# Tuning a minibinder against an LpdD-like protein

The target was the LpdD-like chaperone-like domain-containing protein from Propionispora.

Target sequence: MKTIELTKGSGRTKVTLICDRMGTGLVVRIFNEAEHIGAVAVGEYDHAHERASCSLINRLGHKDDVIALPVAHRIARKTKNPVCVIAGVHLDNITPSEISVLTYGYEKLVDEMLGMLEAGVI

Starting binder: GYDVRLIFRFPDYDNDDYIDLILTFSDLNFKSEEEALEFVREETRAARRFFRRMRRRRRRRRRRRR

Computed backbone of the complex, before any changes:
């Protein structure tokens, strides 16, 4: 079994992505040092209509759906396979600059993971 | 069985930063130490080939934006 772990950034904006296979699908965790289960999104690809569709569970008081839902949609669309994305990212008193750096960070890690899938590394 | 962990650091030239990659393979079965070493060599080469391809793509995108 192969597990992919990607980490980018330092300090407050450090972010990690872990990806595991589950059958034909993927389980993807996106988190920082305050890791938790904030939101869960399941994406799947509808081959008949050629589109991805997603379901979301968001825990009370958490806004990790901002991460989980678009990422799940993107992965399902790109891979045409099911994906479960679990997001748990929290920073106290986060600034707009930190939001931008963090967003770039986890989006970049998704890009790299998708590249690895395409190249057959995973 | 064996567990194998490979650790790499790739540059992110867009941010003058790095991406750390950890590949973990669990419960592998090898008949000899030589077989295990060959597995490590093959997986290391595959990871490095991936990084070279991603670097070429980033160079092409940067040239288009200029």
């Amino acid at each position: 079994m192969k597990t992919i772990e990607l980490t980018k950034g330092s300090g407050r904006t450090k972010v990690t992505l872990i990806c595991d296979r589950m059958g034909t699908g993927l389980v993807v965790r996106i988190f920082n040092e305050a890791e938790h289960i904030g939101a869960v999104a399941v994406g799947e690809y509808d081959h008949a209509h050629e589109r991805a569709s997603c379901s979301l569970i968001n825990r009370l008081g958490h806004k990790d759906d901002v991460i989980a839902l678009p990422v799940a949609h993107r992965i399902a669309r790109k891979t045409k396979n099911p994906v479960c994305v679990i997001a748990g990212v929290h920073l106290d008193n986060i600034t707009p600059s930190e939001i931008s750096v963090l967003t770039y960070g986890y989006e970049k890690l998704v890009d790299e993971m998708l590249g690895m899938l395409e190249a057959g590394v995973i | 069985g064996y567990d194998v962990r490979l650790i790499f650091r790739f540059p992110d030239y867009d941010n003058d930063d790095y991406i750390d990659l950890i590949l973990t393979f669990s419960d592998l079965n090898f008949k000899s130490e030589e077989e295990a070493l060959e597995f490590v060599r093959e997986e290391t080469r595959a990871a490095r080939r991936f990084f070279r391809r991603m670097r070429r793509r980033r160079r092409r995108r940067r040239r288009r934006r200029r």

All structures and binding outcomes here were computed predictions, not laboratory measurements.

## The paired strands and their neighbours

The first mutant combined I19M and E43D, and predicted affinity fell sharply. On the binder's second strand, Ile19 had rested against target Lys108 and Glu112, while Glu43 on its helix had formed a salt bridge with target Lys2. The mutant could not be placed reliably on the target, so the damage could not be traced to either change.

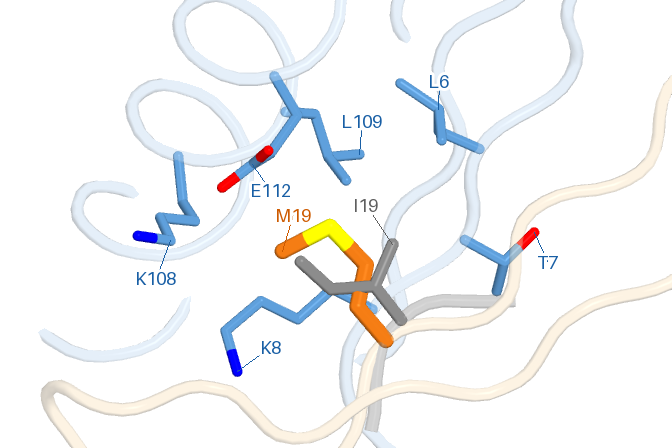
I19M near target Lys8, Lys108, Leu109 and Glu112, with the old side chain gray, the new one orange and target residues blue. Throughout, dashed lines are the polar contacts of just the one model drawn; only those that persist from model to model count as bonds in the text.

With D17W and I22S, the binder was predicted to fall far short of the running best, still the starting design. Binder Asp17 had paired with target Lys8, and binder Ile22 had lain against target Glu5. No dependable complex emerged, although tryptophan cannot form that salt bridge and serine favours strands less than isoleucine does.

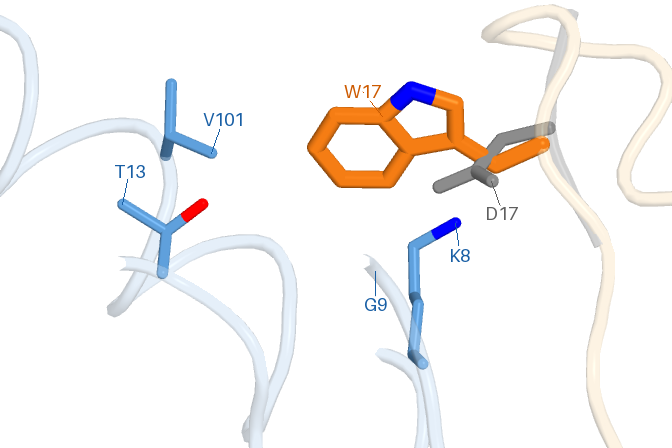
D17W beside target Lys8, Gly9, Thr13 and Val101.

Under I22T and A47V, the modelled interaction was favoured, and this became the running best. Binder Thr22 gave up isoleucine's packing against target Glu5 but kept the backbone hydrogen bond; being β-branched, it probably still suited the strand. On the binder's helix, Val47 just reached target Val121, where alanine had made no lasting contact. The pair gained despite losing the bridge from binder Glu43 to target Lys2.

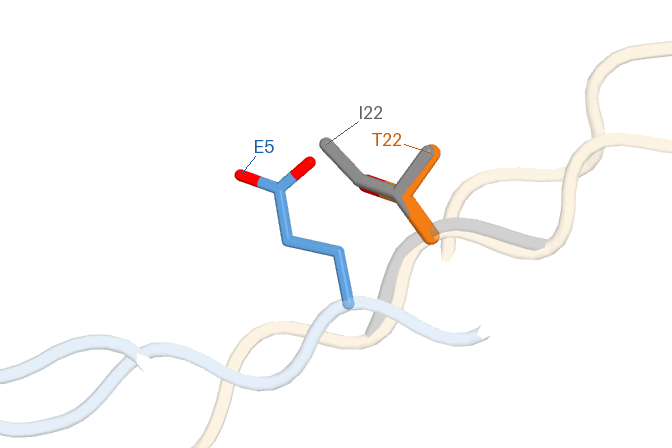
I22T beside target Glu5.

Grafting N15T, S26T and F50Y onto the running best tightened its predicted grip, and all three were kept. Binder Tyr50 lay across target Gly115, Met116, Ala119 and Val121 as phenylalanine had, and added a hydrogen bond to the backbone of that methionine. In the binder's loop, Thr15 stayed against target Tyr104 and gained a hydrogen bond to target Lys8, while binder Thr26 preserved the backbone pairing with target Met1. Adding polar bonds without sacrificing packing plausibly helped, though no single change could be credited.

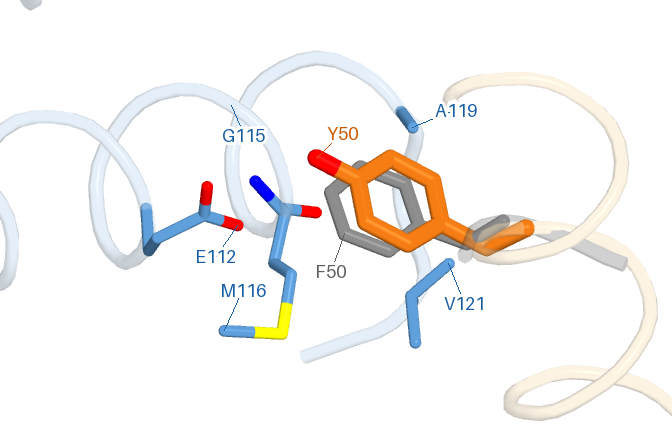
F50Y among target Glu112, Gly115, Met116, Ala119 and Val121.

Computed binding for T24I with V47A was weaker than for the running best. Binder Ile24 kept its backbone bond to target Thr3 and added side-chain contact, but binder Ala47 only grazed target Val121, against which valine had by now settled. The lost hydrophobic contact may have outweighed the new one.

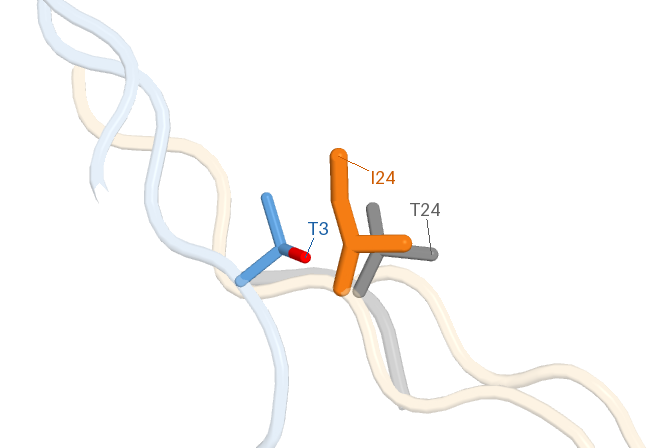
T24I beside target Thr3.

Next came T24V and Y50W, and predicted affinity worsened. Binder Val24 still paired with target Thr3. Binder Trp50 covered the same patch as tyrosine but lacked its hydrogen bond to the backbone of target Met116, a plausible cost. However, both this mutant and the previous one had removed the hydroxyl of binder Thr24, so that remained a possible cause too.

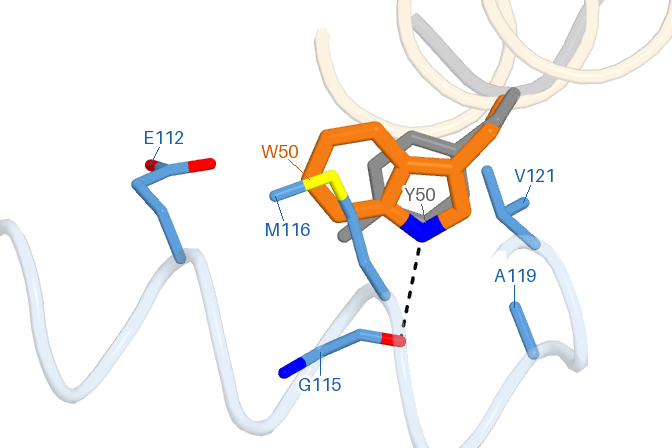
Y50W among target Glu112, Gly115, Met116, Ala119 and Val121.

Carrying T22Y and F25N, the binder greatly underperformed the running best in the prediction. Binder Tyr22 kept its backbone bond and leaned on target Glu5, but binder Asn25 merely brushed target Met1, whereas phenylalanine had lain along target Lys2. An aromatic ring can shelter lysine's hydrocarbon stem, and asparagine is a poor strand former, so F25N seemed the likelier culprit. The bridge from binder Glu43 to target Lys2 returned without rescuing the mutant.

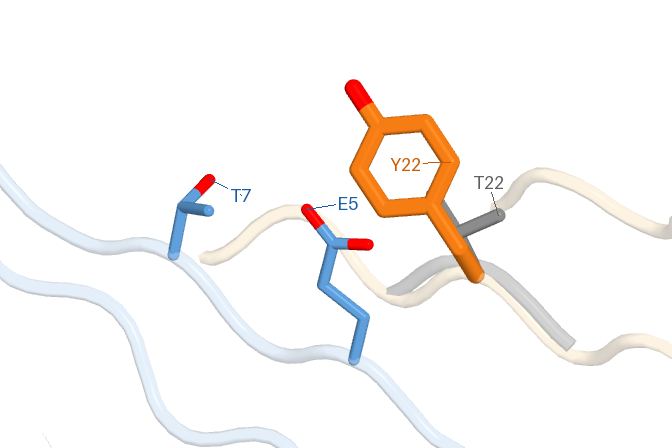
T22Y beside target Glu5 and Thr7.

## The charged face of the target helix and the strand at Thr7

With D14E and R58E, the interaction was predicted to be more favourable, and both changes were carried forward. Binder Glu14 settled against target Tyr104, which the shorter aspartate had only skimmed. Binder Arg58 had sat near the like charge of target Lys108; glutamate made no persistent contact in this model but presumably relieved that repulsion. Meanwhile binder Leu23 reached target Ile122, and binder Arg55 bridged to target Glu112, though it too approached target Lys108.

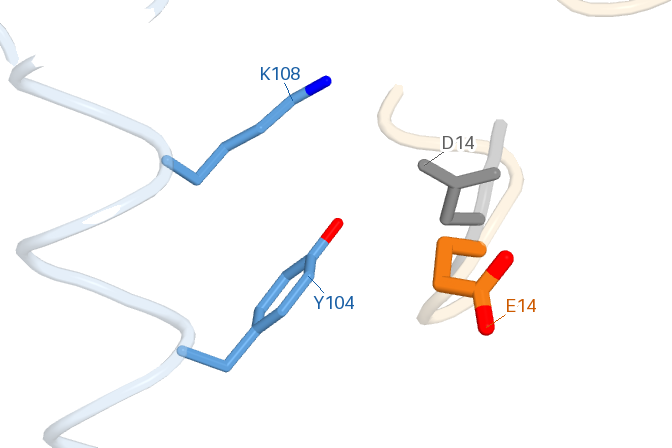
D14E near target Tyr104 and Lys108.

Adding D17E, D20T and R61A left the modelled grip essentially unchanged, and the running best stood. Binder Glu17 preserved the salt bridge to target Lys8, binder Thr20 preserved the backbone bond to target Thr7, and binder position 61 engaged nothing on the target either way.

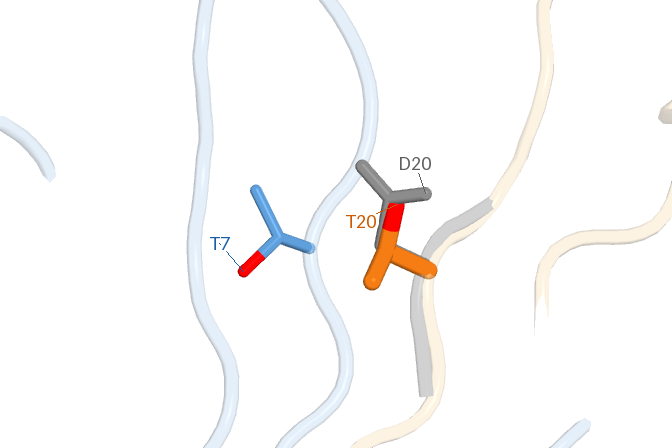
D20T beside target Thr7.

Predicted binding for I7V with D20T was about level with the running best. Binder residue 7, on the first strand, had no regular target partner, and the backbone bond at binder position 20 survived. Binder Arg55 left both target Glu112 and Lys108, perhaps cancelling an attraction against a repulsion.

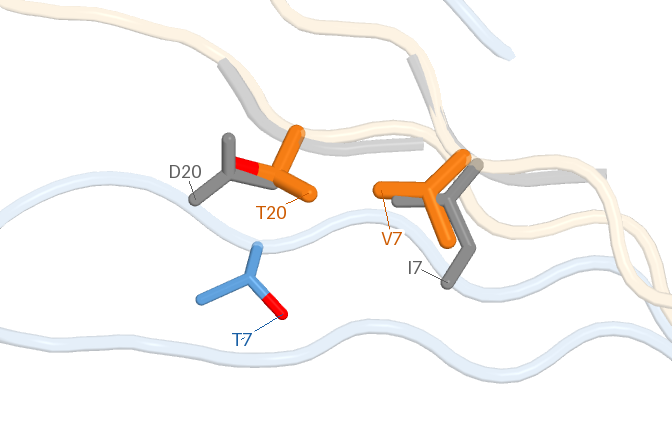
D20T and I7V, with target Thr7.

For D17Y, L23Y and T24N together, predicted affinity dropped steeply, and the binder's placement became uncertain. Binder Asp17 had bridged to target Lys8, binder Leu23 had nestled against target Ile4 and Ile122, and binder Thr24 had paired with target Thr3. Losing the charge, crowding a hydrophobic site or weakening the strand could each have contributed.

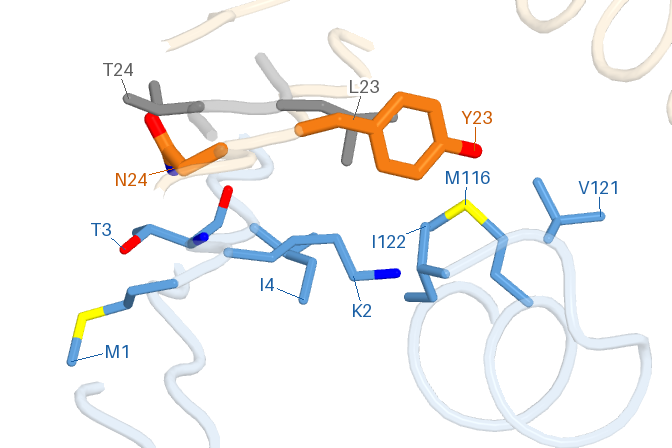
L23Y and T24N, laid onto the earlier design's pose, near target Thr3, Ile4, Met116 and Ile122.

The mutant with R9V, D20T and L37R was predicted to perform much like the running best and was not kept. Binder positions 9 and 37 held no stable target contact before or after, and binder Thr20 again paired with target Thr7. Binder Leu23 slipped off target Ile122 at no evident cost.

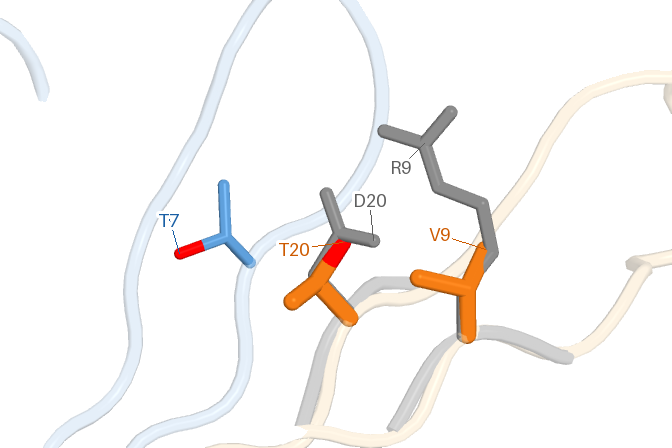
D20T and R9V, with target Thr7.

Under D20T and A46R, the computed interaction was largely unaffected. Binder Arg46 lay against target Val121, which alanine had scarcely reached, and hydrogen-bonded to the backbone of target Gly120 and Val121. However, binder Val47 and Leu23 lost their packing against target Val121 and Ile122 respectively, so the mutant may simply have traded contacts.

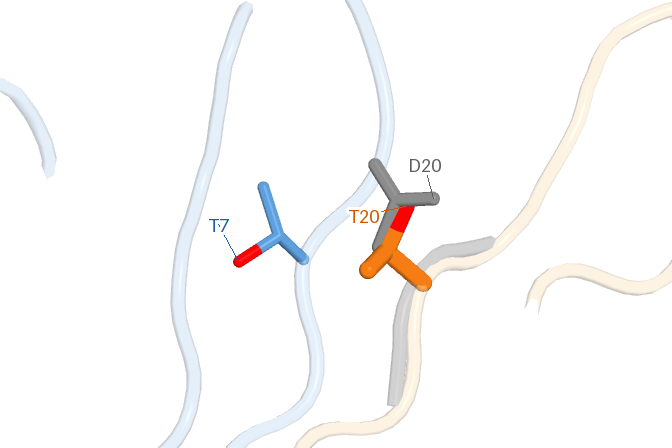
D20T next to target Thr7.

Introducing I19R and R55K greatly loosened the predicted grip. Binder Ile19 had fitted among target Lys8, Lys108, Leu109 and Glu112. Arginine bridged to that glutamate but lost the packing against the target helix and brought positive charge close to target Lys8. Binder Lys55 did not keep arginine's salt bridge, and the hydrogen bonds around the binder's loop rearranged. The site around binder residue 19 looked charged, yet its leucine and long side-chain stems probably preferred a hydrophobic partner.

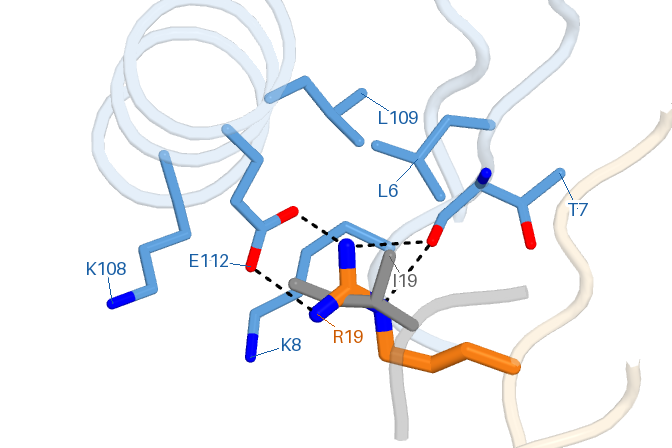
I19R among target Thr7, Lys8, Lys108, Leu109 and Glu112.

Modelled binding for E14Y, D20E and F51M roughly matched the running best, which stayed in place. Each replacement inherited its predecessor's role: binder Tyr14 against target Tyr104, binder Glu20 paired with the backbone of target Thr7, and binder Met51 against target Met116.

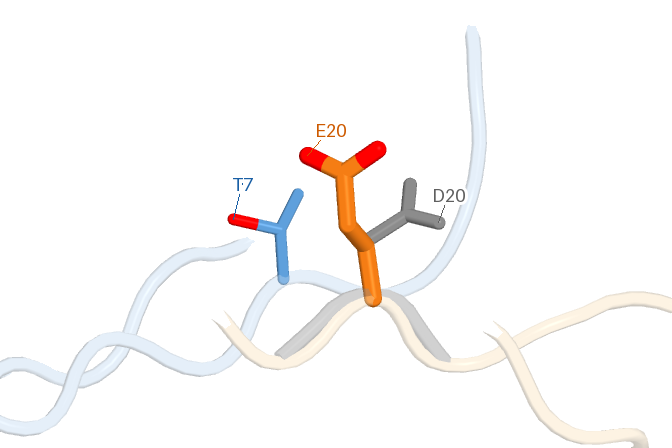
D20E beside target Thr7.

## Around target Met116 and Lys8

When D20T was paired with F51I, predicted affinity improved, giving a new running best. Binder Thr20 kept the backbone bond to target Thr7. Binder Ile51 gave up phenylalanine's contact with target Met116, and binder Phe10 now lay against that methionine. Since D20T had appeared in several neutral mutants, this repacking was an attractive explanation, but neither change was tested alone.

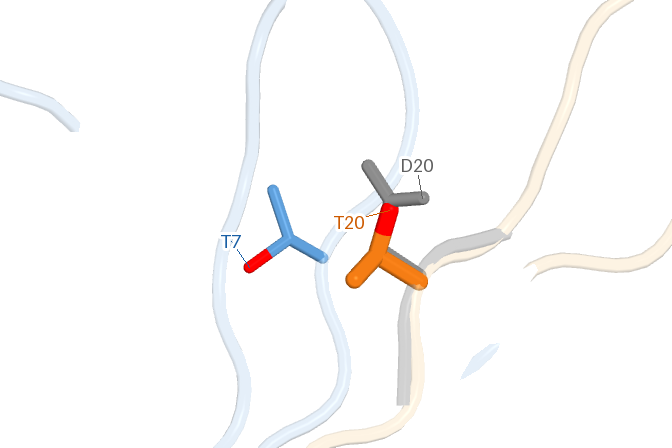
D20T alongside target Thr7.

With D17E and Y18E, the binder was predicted to underperform the running best. Binder Glu17 retained the bridge to target Lys8, and binder residue 18 made only glancing contact with target Thr7, Lys8 and Gly9 in either form. The contacts did not explain the decline, though the earlier tolerance of D17E cast some suspicion on Y18E.

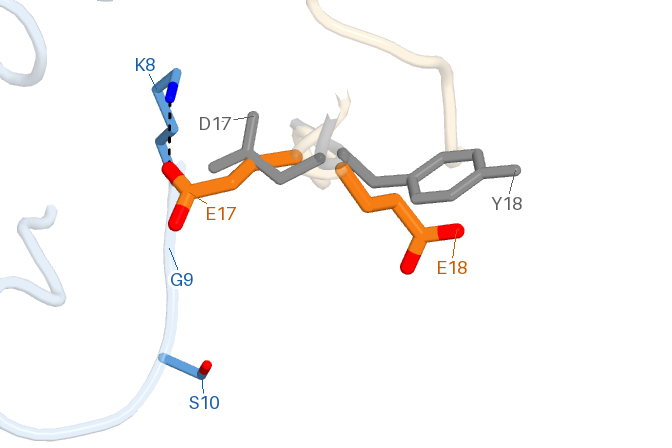
D17E and Y18E near target Lys8, Gly9 and Ser10.

## The whole interface

The best design carried D14E, N15T, D20T, I22T, S26T, A47V, F50Y, F51I and R58E. It was predicted to bind far better than the start, with a confidently modelled interface.

Final binder: GYDVRLIFRFPDYETDDYITLTLTFTDLNFKSEEEALEFVREETRAVRRYIRRMRRRERRRRRRRR

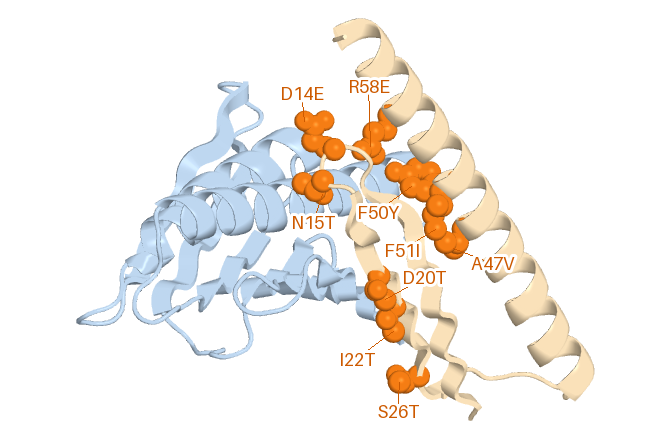
The final complex, with the target pale blue, the binder pale orange and side chains that differ from the start as orange spheres.

The predictions favoured a binder strand whose positions 20, 22, 24 and 26 paired through the backbone with target Thr7, Glu5, Thr3 and Met1, and threonine served at each. Alternating with these, binder Ile19, Leu21, Leu23 and Phe25 supplied hydrophobic packing. Around target Met116 and Val121, the preferred binder offered Phe10, Val47 and Tyr50, whose hydroxyl could reach the target backbone.

Near target Lys8 and Tyr104, the models favoured acids at binder positions 12 and 17 and a small hydrogen-bonding residue at 15. Binder Arg55 and Glu58 ended up bridging to target Glu112 and Lys108 respectively, although each also sat near a like charge.

The changes to avoid, all judged in combination with others, were aromatics at binder positions 17 and 23, methionine or arginine at 19, tryptophan at 50, alanine at 47, and weaker strand formers such as serine or asparagine along the paired strand.